Side-chain substitutions in a nanobody modelled against a bacterial TetR-family regulator

The target was a bacterial transcriptional regulator of the TetR family, with the sequence: MERKRRSATGEQSRRAILDAALDCFSRLGWAATTIEDIRKVSGASVGSVYHHFGAKEGIAVALYIDCLRLHQESLRGRLERKHDAEAFVRTIVTHHIAWSREHPEAARYLLRMRREEAVAAAEQEIQSATGDFIREGFSRMKAHAQAGELLPLPPAVYMPLMLGPAQELLRAWANGQVELKAGIEKVLADAAWRCLRPETAPSRKVP

The starting binder was a nanobody (VHH), with the sequence: DVQLVESGGGLVQPGGSLRLSCAASESIAGILALAWYRQGPGEQRELVAVIFKTGNINYADSVKGRFTISRDNAKNMVYLLMSNLRPEDTAVYYCNRAGEPPWGQGTQVTVSS

A model of the two together, with the target as the first chain:
Amino acid sequence: MERKRRSATGEQSRRAILDAALDCFSRLGWAATTIEDIRKVSGASVGSVYHHFGAKEGIAVALYIDCLRLHQESLRGRLERKHDAEAFVRTIVTHHIAWSREHPEAARYLLRMRREEAVAAAEQEIQSATGDFIREGFSRMKAHAQAGELLPLPPAVYMPLMLGPAQELLRAWANGQVELKAGIEKVLADAAWRCLRPETAPSRKVP
Amino acid sequence: DVQLVESGGGLVQPGGSLRLSCAASESIAGILALAWYRQGPGEQRELVAVIFKTGNINYADSVKGRFTISRDNAKNMVYLLMSNLRPEDTAVYYCNRAGEPPWGQGTQVTVSS
């Protein structure tokens, strides 16, 4: 075999480092995790870590993007083009809870690291890597609003009203303060739809 | 804490095969990373193979193509199938989560030339 042909790719090494980082950050926390901790779990060399990520902060940003992409791909699989505004709103809300149950380490990572300076400093990189799905979601929300299928609101208000309560519940869950008990996603989805559904003219018969 | 107990080591000729087993005291389904490490005479402990909850696997270059790691979450077992064994594979093999103490007793693999 020629020495120049490698059976493992740089992508294999990169993925191993990211998987190991999620394990380490979940067990040890962001601040306490060292590159050596990640190396011991991934099998990566010091050189490989620095080549792919530069520093611990680079690993954190890459992992953040990876977790966001995992979430977005999962949500894309749940959303259907035929969904009306109600189904669209409810699916987004229930998905955020369901995904957090299915991927608790990734969900906690996203919630905790959103406020970290390393992630905040990389906002443009994160938006470049994950922004298309977000823009598609906003565009679809706007289309529903223009069709009269949502309460007319300033555009910046739709997402906070739809997802704000769920995100705050998930923050409390990530901090160990509450459990994601069965059925909570329906409560949140019902509330989101009540906030966003179009106003019905007063009626003597059916509201 | 999960306790992990290694077994299946032994004496084998070069080119031979062994299957190592690692029995966990609790469910391993939620463990993000499970791995085999080895330590040869006078050497530092090194990663051999890791299997993640995501299904991703990584091998040390020295064993790639010869060793296979797997996990059976239903039986709470981790396995290392070793084939085409070489004298340099002689070591005590340890099953561990995340490469952190405490380490088990390990299982000795000896490949005699």

The site was mainly helical. It comprised target residues Gln12, Arg15, Ala16, Asp19, Ala20, Leu22, Asp23, Ser26 and Arg27, a second stretch from Lys40 to Ser42 that continued into loop residues Gly43 and Ala44, and Glu102 and Glu105. Residues are numbered sequentially along each chain, not by an antibody scheme. Every structure and every effect on binding described here was computed, and none was measured.

In the starting model, Leu32 in the binder's CDR1 lay against target Leu22, Asp23 and Glu105. In CDR2, Phe52 covered target Ala16, Asp19, Ala20 and Val41, Lys53 formed a salt bridge with target Glu105, and Thr54 and Asn56 hydrogen-bonded to target Asp19. The backbone of binder Ile57 bonded to target Gln12, while binder Asn58 met target Ala16 and bonded to the backbone of target Ser42. Framework Tyr37 bonded to the backbone of target Lys40, and Ala98 in CDR3 rested on target Val41. All substitutions were made in the binder, and each mutant was compared with its parent, the best design at that point.

1. The Leu32Lys mutant was predicted to bind the target far less tightly than its parent, the starting design. Leucine at this CDR1 position had lain against target Leu22, Asp23 and Glu105, whereas the lysine mutant could not be placed reliably. Two neighbouring acids might seem to invite a positive charge, but the result suggested that a branched, nonpolar side chain beside target Leu22 was worth more. The substitution was discarded.

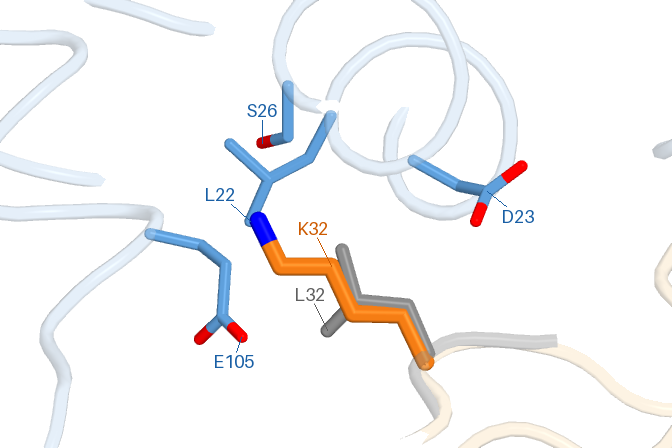
Leu32Lys laid onto the parent's pose near target Leu22, Asp23, Ser26 and Glu105, with the old side chain gray, the new one orange and target residues blue. Dashes in these pictures mark polar contacts in a single prediction; a bond that most other predictions lack is treated as absent in the text.

2. The effect of Leu32Pro/Ile57Gly was a much looser predicted hold on the target. The parent's Leu32 contacts and the backbone hydrogen bond from Ile57 in CDR2 to target Gln12 gave way to a model with no dependable arrangement. Proline restricts the backbone and glycine frees it, so either could have disturbed its loop as well as removing nonpolar surface. Their effects could not be separated, and neither was kept.

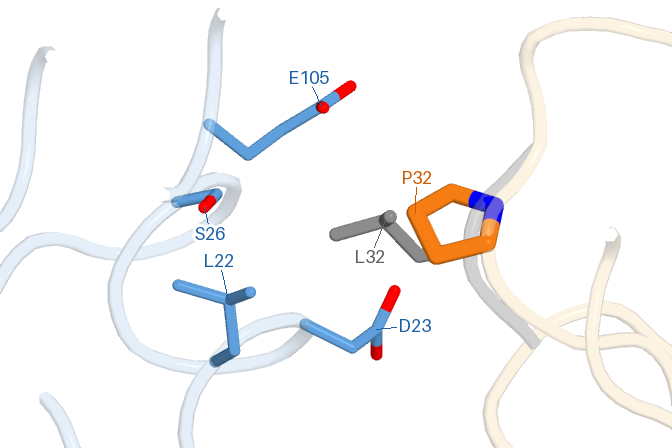
Leu32Pro laid onto the parent's pose beside target Leu22, Asp23, Ser26 and Glu105.

3. Leu32Gln was computed to be a poorer binder than the parent. The loss was smaller than with lysine, but again no trustworthy pose emerged to replace leucine's contacts with target Leu22, Asp23 and Glu105. Glutamine is uncharged and roughly the size of leucine, so polarity alone appeared to be a disadvantage here. Leu32 was retained.

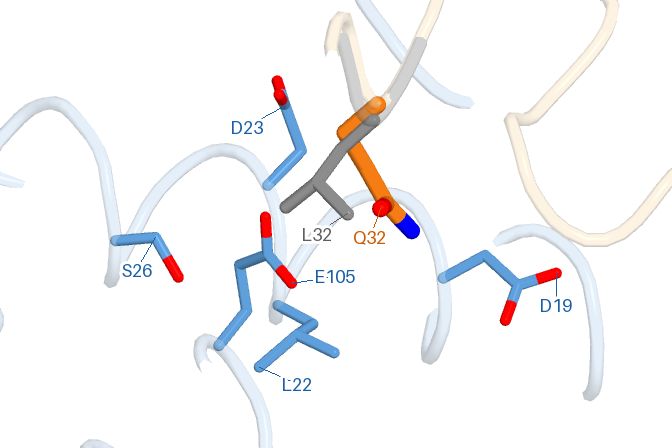
Leu32Gln with target Asp19, Leu22, Asp23, Ser26 and Glu105.

4. Phe52Arg/Ile57Tyr greatly weakened the predicted interaction. In the parent, the Phe52 ring had covered target Ala16, Asp19, Ala20 and Val41, and the Ile57 backbone had bonded to target Gln12; the mutant's position on the target was uncertain. Arginine would bring a charge onto a largely nonpolar patch, a plausible cost, although this mutant alone could not assign the loss to either substitution. The parent was unchanged.

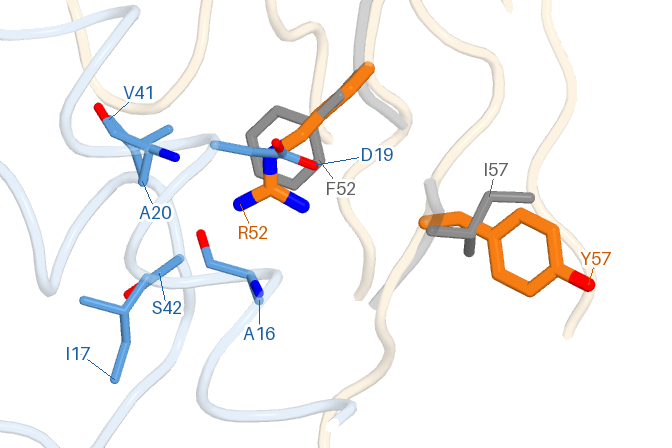
Phe52Arg/Ile57Tyr laid onto the parent's pose, with target Ala16, Asp19, Ala20, Val41 and Ser42.

5. With Ile57Tyr alone, the complex was predicted to be far tighter than the parent's. Tyrosine preserved the backbone hydrogen bond to target Gln12 and added packing against that residue, which isoleucine had not provided. A flat ring can lie along a glutamine side chain, and this probably accounted for the gain. The result also pointed to Arg52 as the liability in the preceding mutant. Ile57Tyr became the parent.

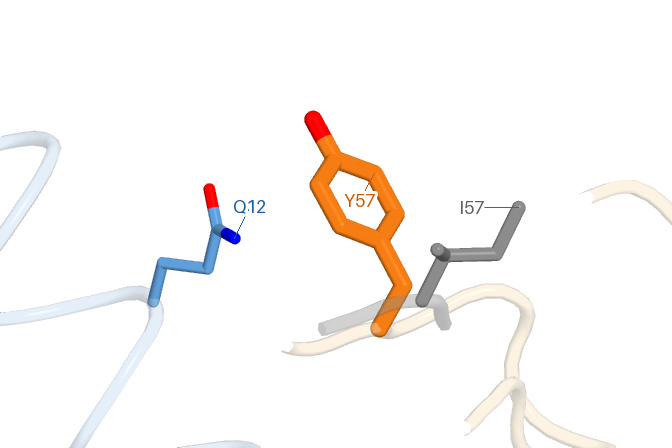
Ile57Tyr beside target Gln12.

6. Tyr57Trp/Tyr59Phe loosened the modelled hold on the target. Tryptophan still lay against target Gln12, but the backbone hydrogen bond was lost. Position 59, also in CDR2, only grazed target Gly43 with either side chain. The larger ring may have displaced the backbone at position 57, though a cost from removing the Tyr59 hydroxyl could not be excluded. Both tyrosines stayed.

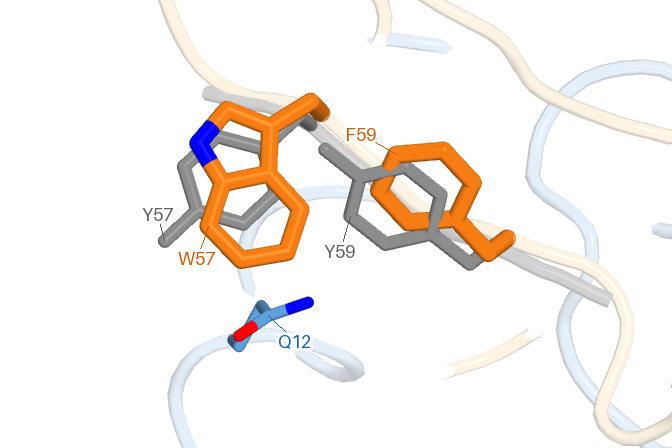
Tyr57Trp/Tyr59Phe, with target Gln12.

7. Gly99Asn/Pro101Asp was predicted to be an improved binder. Neither CDR3 position had made a persistent contact in the parent. Asn99 now rested against target Lys40, while Asp101 still had no regular partner. Elsewhere, binder Tyr37 recovered its hydrogen bond to the backbone of target Lys40, which had lapsed in the parent, and the backbone of binder Ala98 gained one to target Arg27. The loop appeared to have settled more favorably, but whether the new asparagine or the replacement of proline was responsible remained open. Both substitutions were carried forward.

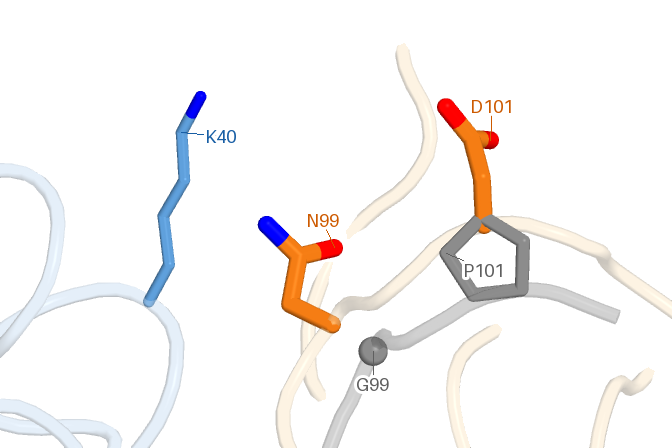
Gly99Asn/Pro101Asp, with target Lys40.

8. Ala98Gly strengthened the computed interaction further. Removing this CDR3 methyl group gave up the contact with target Val41, but the backbone hydrogen bond to target Arg27 survived, and Ala33 in the binder's CDR1 came to lie against target Asp23. A smaller, more flexible residue may have let the nanobody sit closer to the helix, outweighing the lost contact. This mutant became the parent.

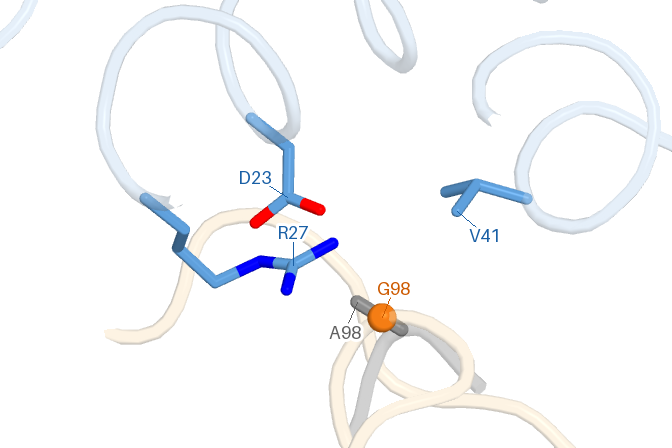
Ala98Gly among target Asp23, Arg27 and Val41.

9. The Phe52Trp/Asn99Val mutant was expected to bind far less tightly than the parent. Phe52 had covered target Ala16, Asp19 and Ala20, and Asn99 had met target Lys40, but no convincing complex was obtained after the exchange. Tryptophan may have been too large for its patch, or the β-branched valine may have strained CDR3. Neither was tested alone, and neither was adopted.

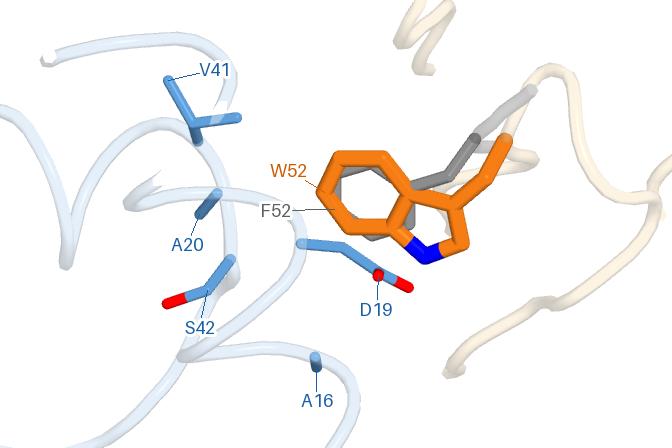
Phe52Trp with target Ala16, Asp19, Ala20, Val41 and Ser42.

10. The effect of Lys53Arg was a looser predicted hold. By this stage, Lys53 in CDR2 only brushed target Glu102 and Glu105, whereas arginine formed a salt bridge with Glu105. The contacts therefore did not explain the loss. In general, an exposed ion pair must repay the cost of shedding water and ordering flexible side chains, so its presence need not signal a better design. Lys53 was kept.

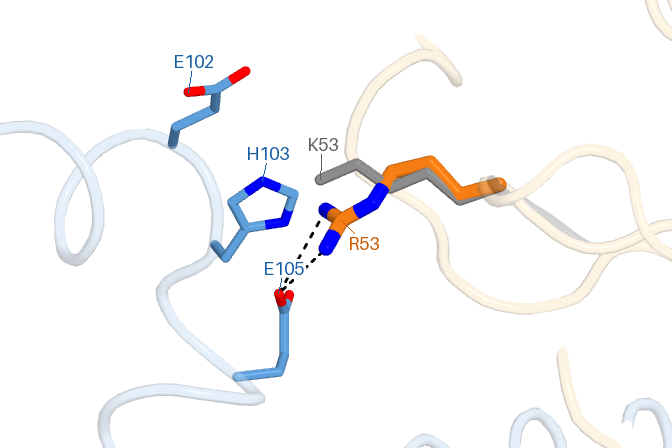
Lys53Arg near target Glu102, His103 and Glu105.

11. Gly98Leu was computed to be a severely impaired binder. Glycine had bonded through its backbone to target Arg27, while the leucine mutant had no well-defined pose. Together with the advantage of glycine over alanine, this suggested that there was little room for a side chain at this point in CDR3. The substitution was rejected.

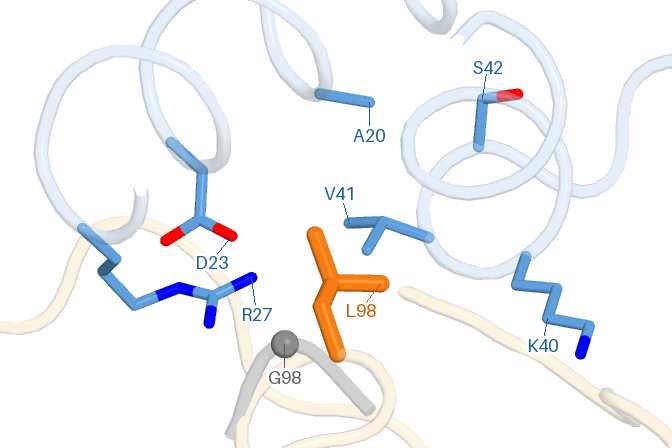
Gly98Leu laid onto the parent's pose, with target Asp23, Arg27, Lys40 and Val41.

12. Phe52Met sharply weakened the predicted interaction. The ring's contacts with target Ala16, Asp19 and Ala20 were replaced by no reliable binding mode. Since methionine is also nonpolar, hydrophobicity alone seemed insufficient. The small target alanines probably offered a shallow surface suited to a rigid ring of phenylalanine's size, a reading also consistent with the arginine and tryptophan mutants. Phe52 remained.

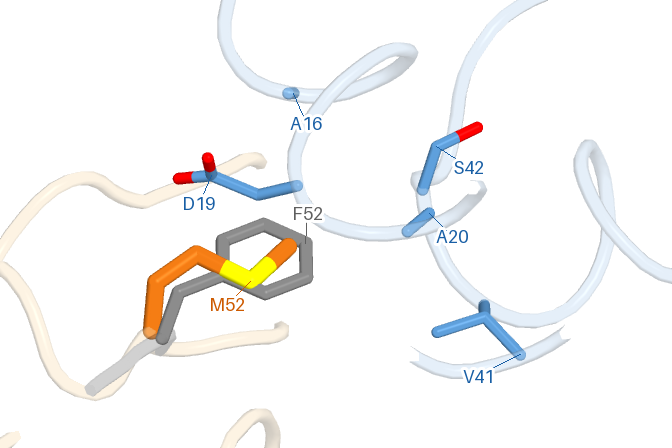
Phe52Met laid onto the parent's pose over target Ala16, Asp19, Ala20, Val41 and Ser42.

13. The complex with Asn58Leu was predicted to be far weaker than the parent's. This CDR2 asparagine had touched target Ala16 and hydrogen-bonded to the backbone of target Ser42. The mutant adopted a different pose, with Leu58 against target Glu117 and Ala118. Leucine resembles asparagine in shape but has no amide, so the lost hydrogen bond may have helped to fix the original orientation. The substitution was not kept.

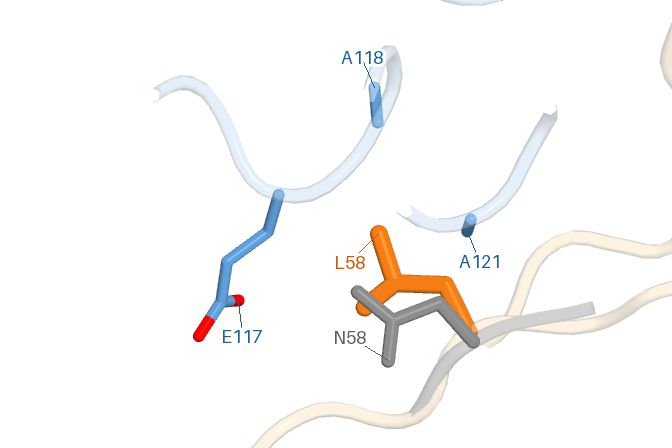
Asn58Leu with the parent laid onto the mutant's pose, near target Glu117, Ala118 and Ala121.

14. Asn58Leu/Gly98Lys also greatly loosened the modelled hold. In the parent, these positions had supplied hydrogen bonds to target Ser42 and Arg27, respectively; the mutant could not be docked with confidence. Leu58 had already been unfavorable alone, so the contribution of Lys98 was unknown, although a long, positive side chain near target Arg27 offered no evident remedy. The parent stood.

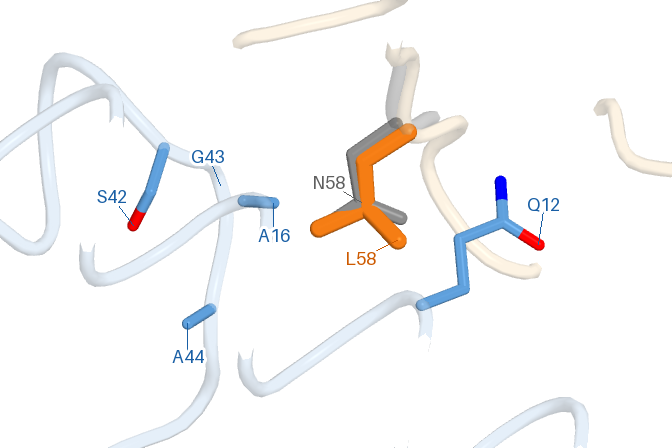
Asn58Leu with target Gln12, Ala16, Ser42, Gly43 and Ala44.

15. Leu32Asn/Thr54His was predicted to be a much poorer binder. Asn32 still met target Asp23 and Glu105 but no longer reached Leu22. In CDR2, Thr54 had both nestled against target Asp19 and hydrogen-bonded to it, whereas His54 made only glancing contact with target His103. Binder Lys53 regained its salt bridge to target Glu105, evidently without compensating. Either the lost nonpolar contact or the lost hydrogen bond could have mattered, and both substitutions were discarded.

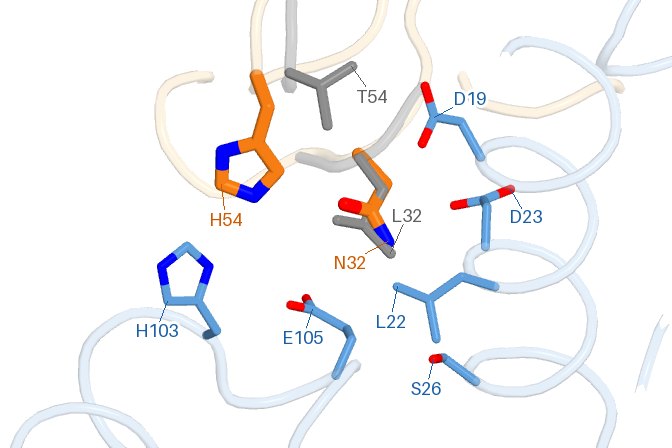
Leu32Asn/Thr54His with target Asp19, Leu22, Asp23, His103 and Glu105.

16. Ala33Phe/Val50Ile markedly weakened the computed interaction. Ala33 in CDR1 had lain against target Asp23, and Val50 in CDR2 against target Ser42, but the mutant yielded no credible pose. Both substitutions added bulk where the surfaces already met, which suggested crowding, without establishing which position was responsible. Neither was retained.

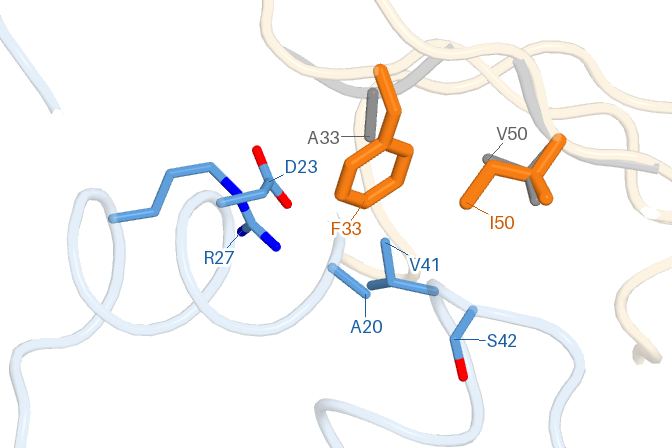
Ala33Phe/Val50Ile laid onto the parent's pose, with target Ala20, Asp23, Arg27, Val41 and Ser42.

The best design overall was mutant 8, which carried Ile57Tyr/Ala98Gly/Gly99Asn/Pro101Asp. It was predicted to bind far more tightly than the starting nanobody, with a confidently modelled interface, and had the sequence: DVQLVESGGGLVQPGGSLRLSCAASESIAGILALAWYRQGPGEQRELVAVIFKTGNYNYADSVKGRFTISRDNAKNMVYLLMSNLRPEDTAVYYCNRGNEDPWGQGTQVTVSS

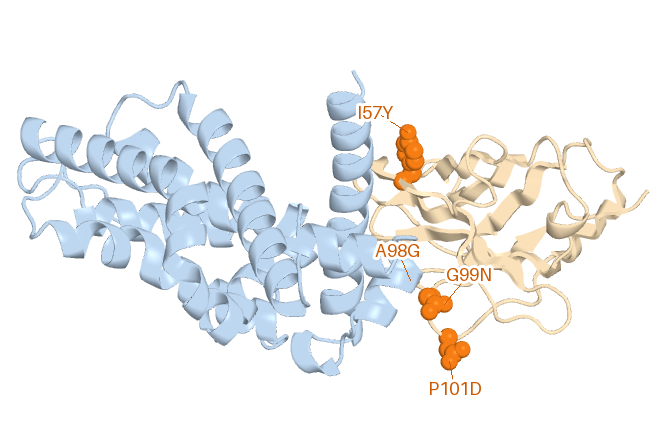
The whole final complex, with the target pale blue, the binder pale orange and the side chains that differ from the start as orange spheres.

Taken together, the predictions favored a binder that fitted closely along the target helix from Gln12 to Arg27. They favored leucine at binder position 32 against target Leu22, phenylalanine at 52 over target Ala16 and Ala20, and tyrosine at 57 along target Gln12 with its backbone hydrogen bond intact. Small polar residues supplied further anchors: binder Thr54 and Asn56 to target Asp19, and binder Asn58 to the backbone of target Ser42. In CDR3, the preferred arrangement had glycine at 98, asparagine at 99 beside target Lys40, and aspartate at 101, the last two supported only as a pair. Binder Tyr37 bonded to the backbone of target Lys40 and binder Glu100 formed a salt bridge with target Arg27, though neither was varied.

The predictions argued against polar or charged residues at binder position 32, replacing the ring at 52 or the amide at 58, and adding bulk at 98. With less certainty, they also disfavored larger side chains at 33, 50 and 54, and tryptophan at 57. A salt bridge from position 53 to target Glu105 did not by itself bring a predicted gain.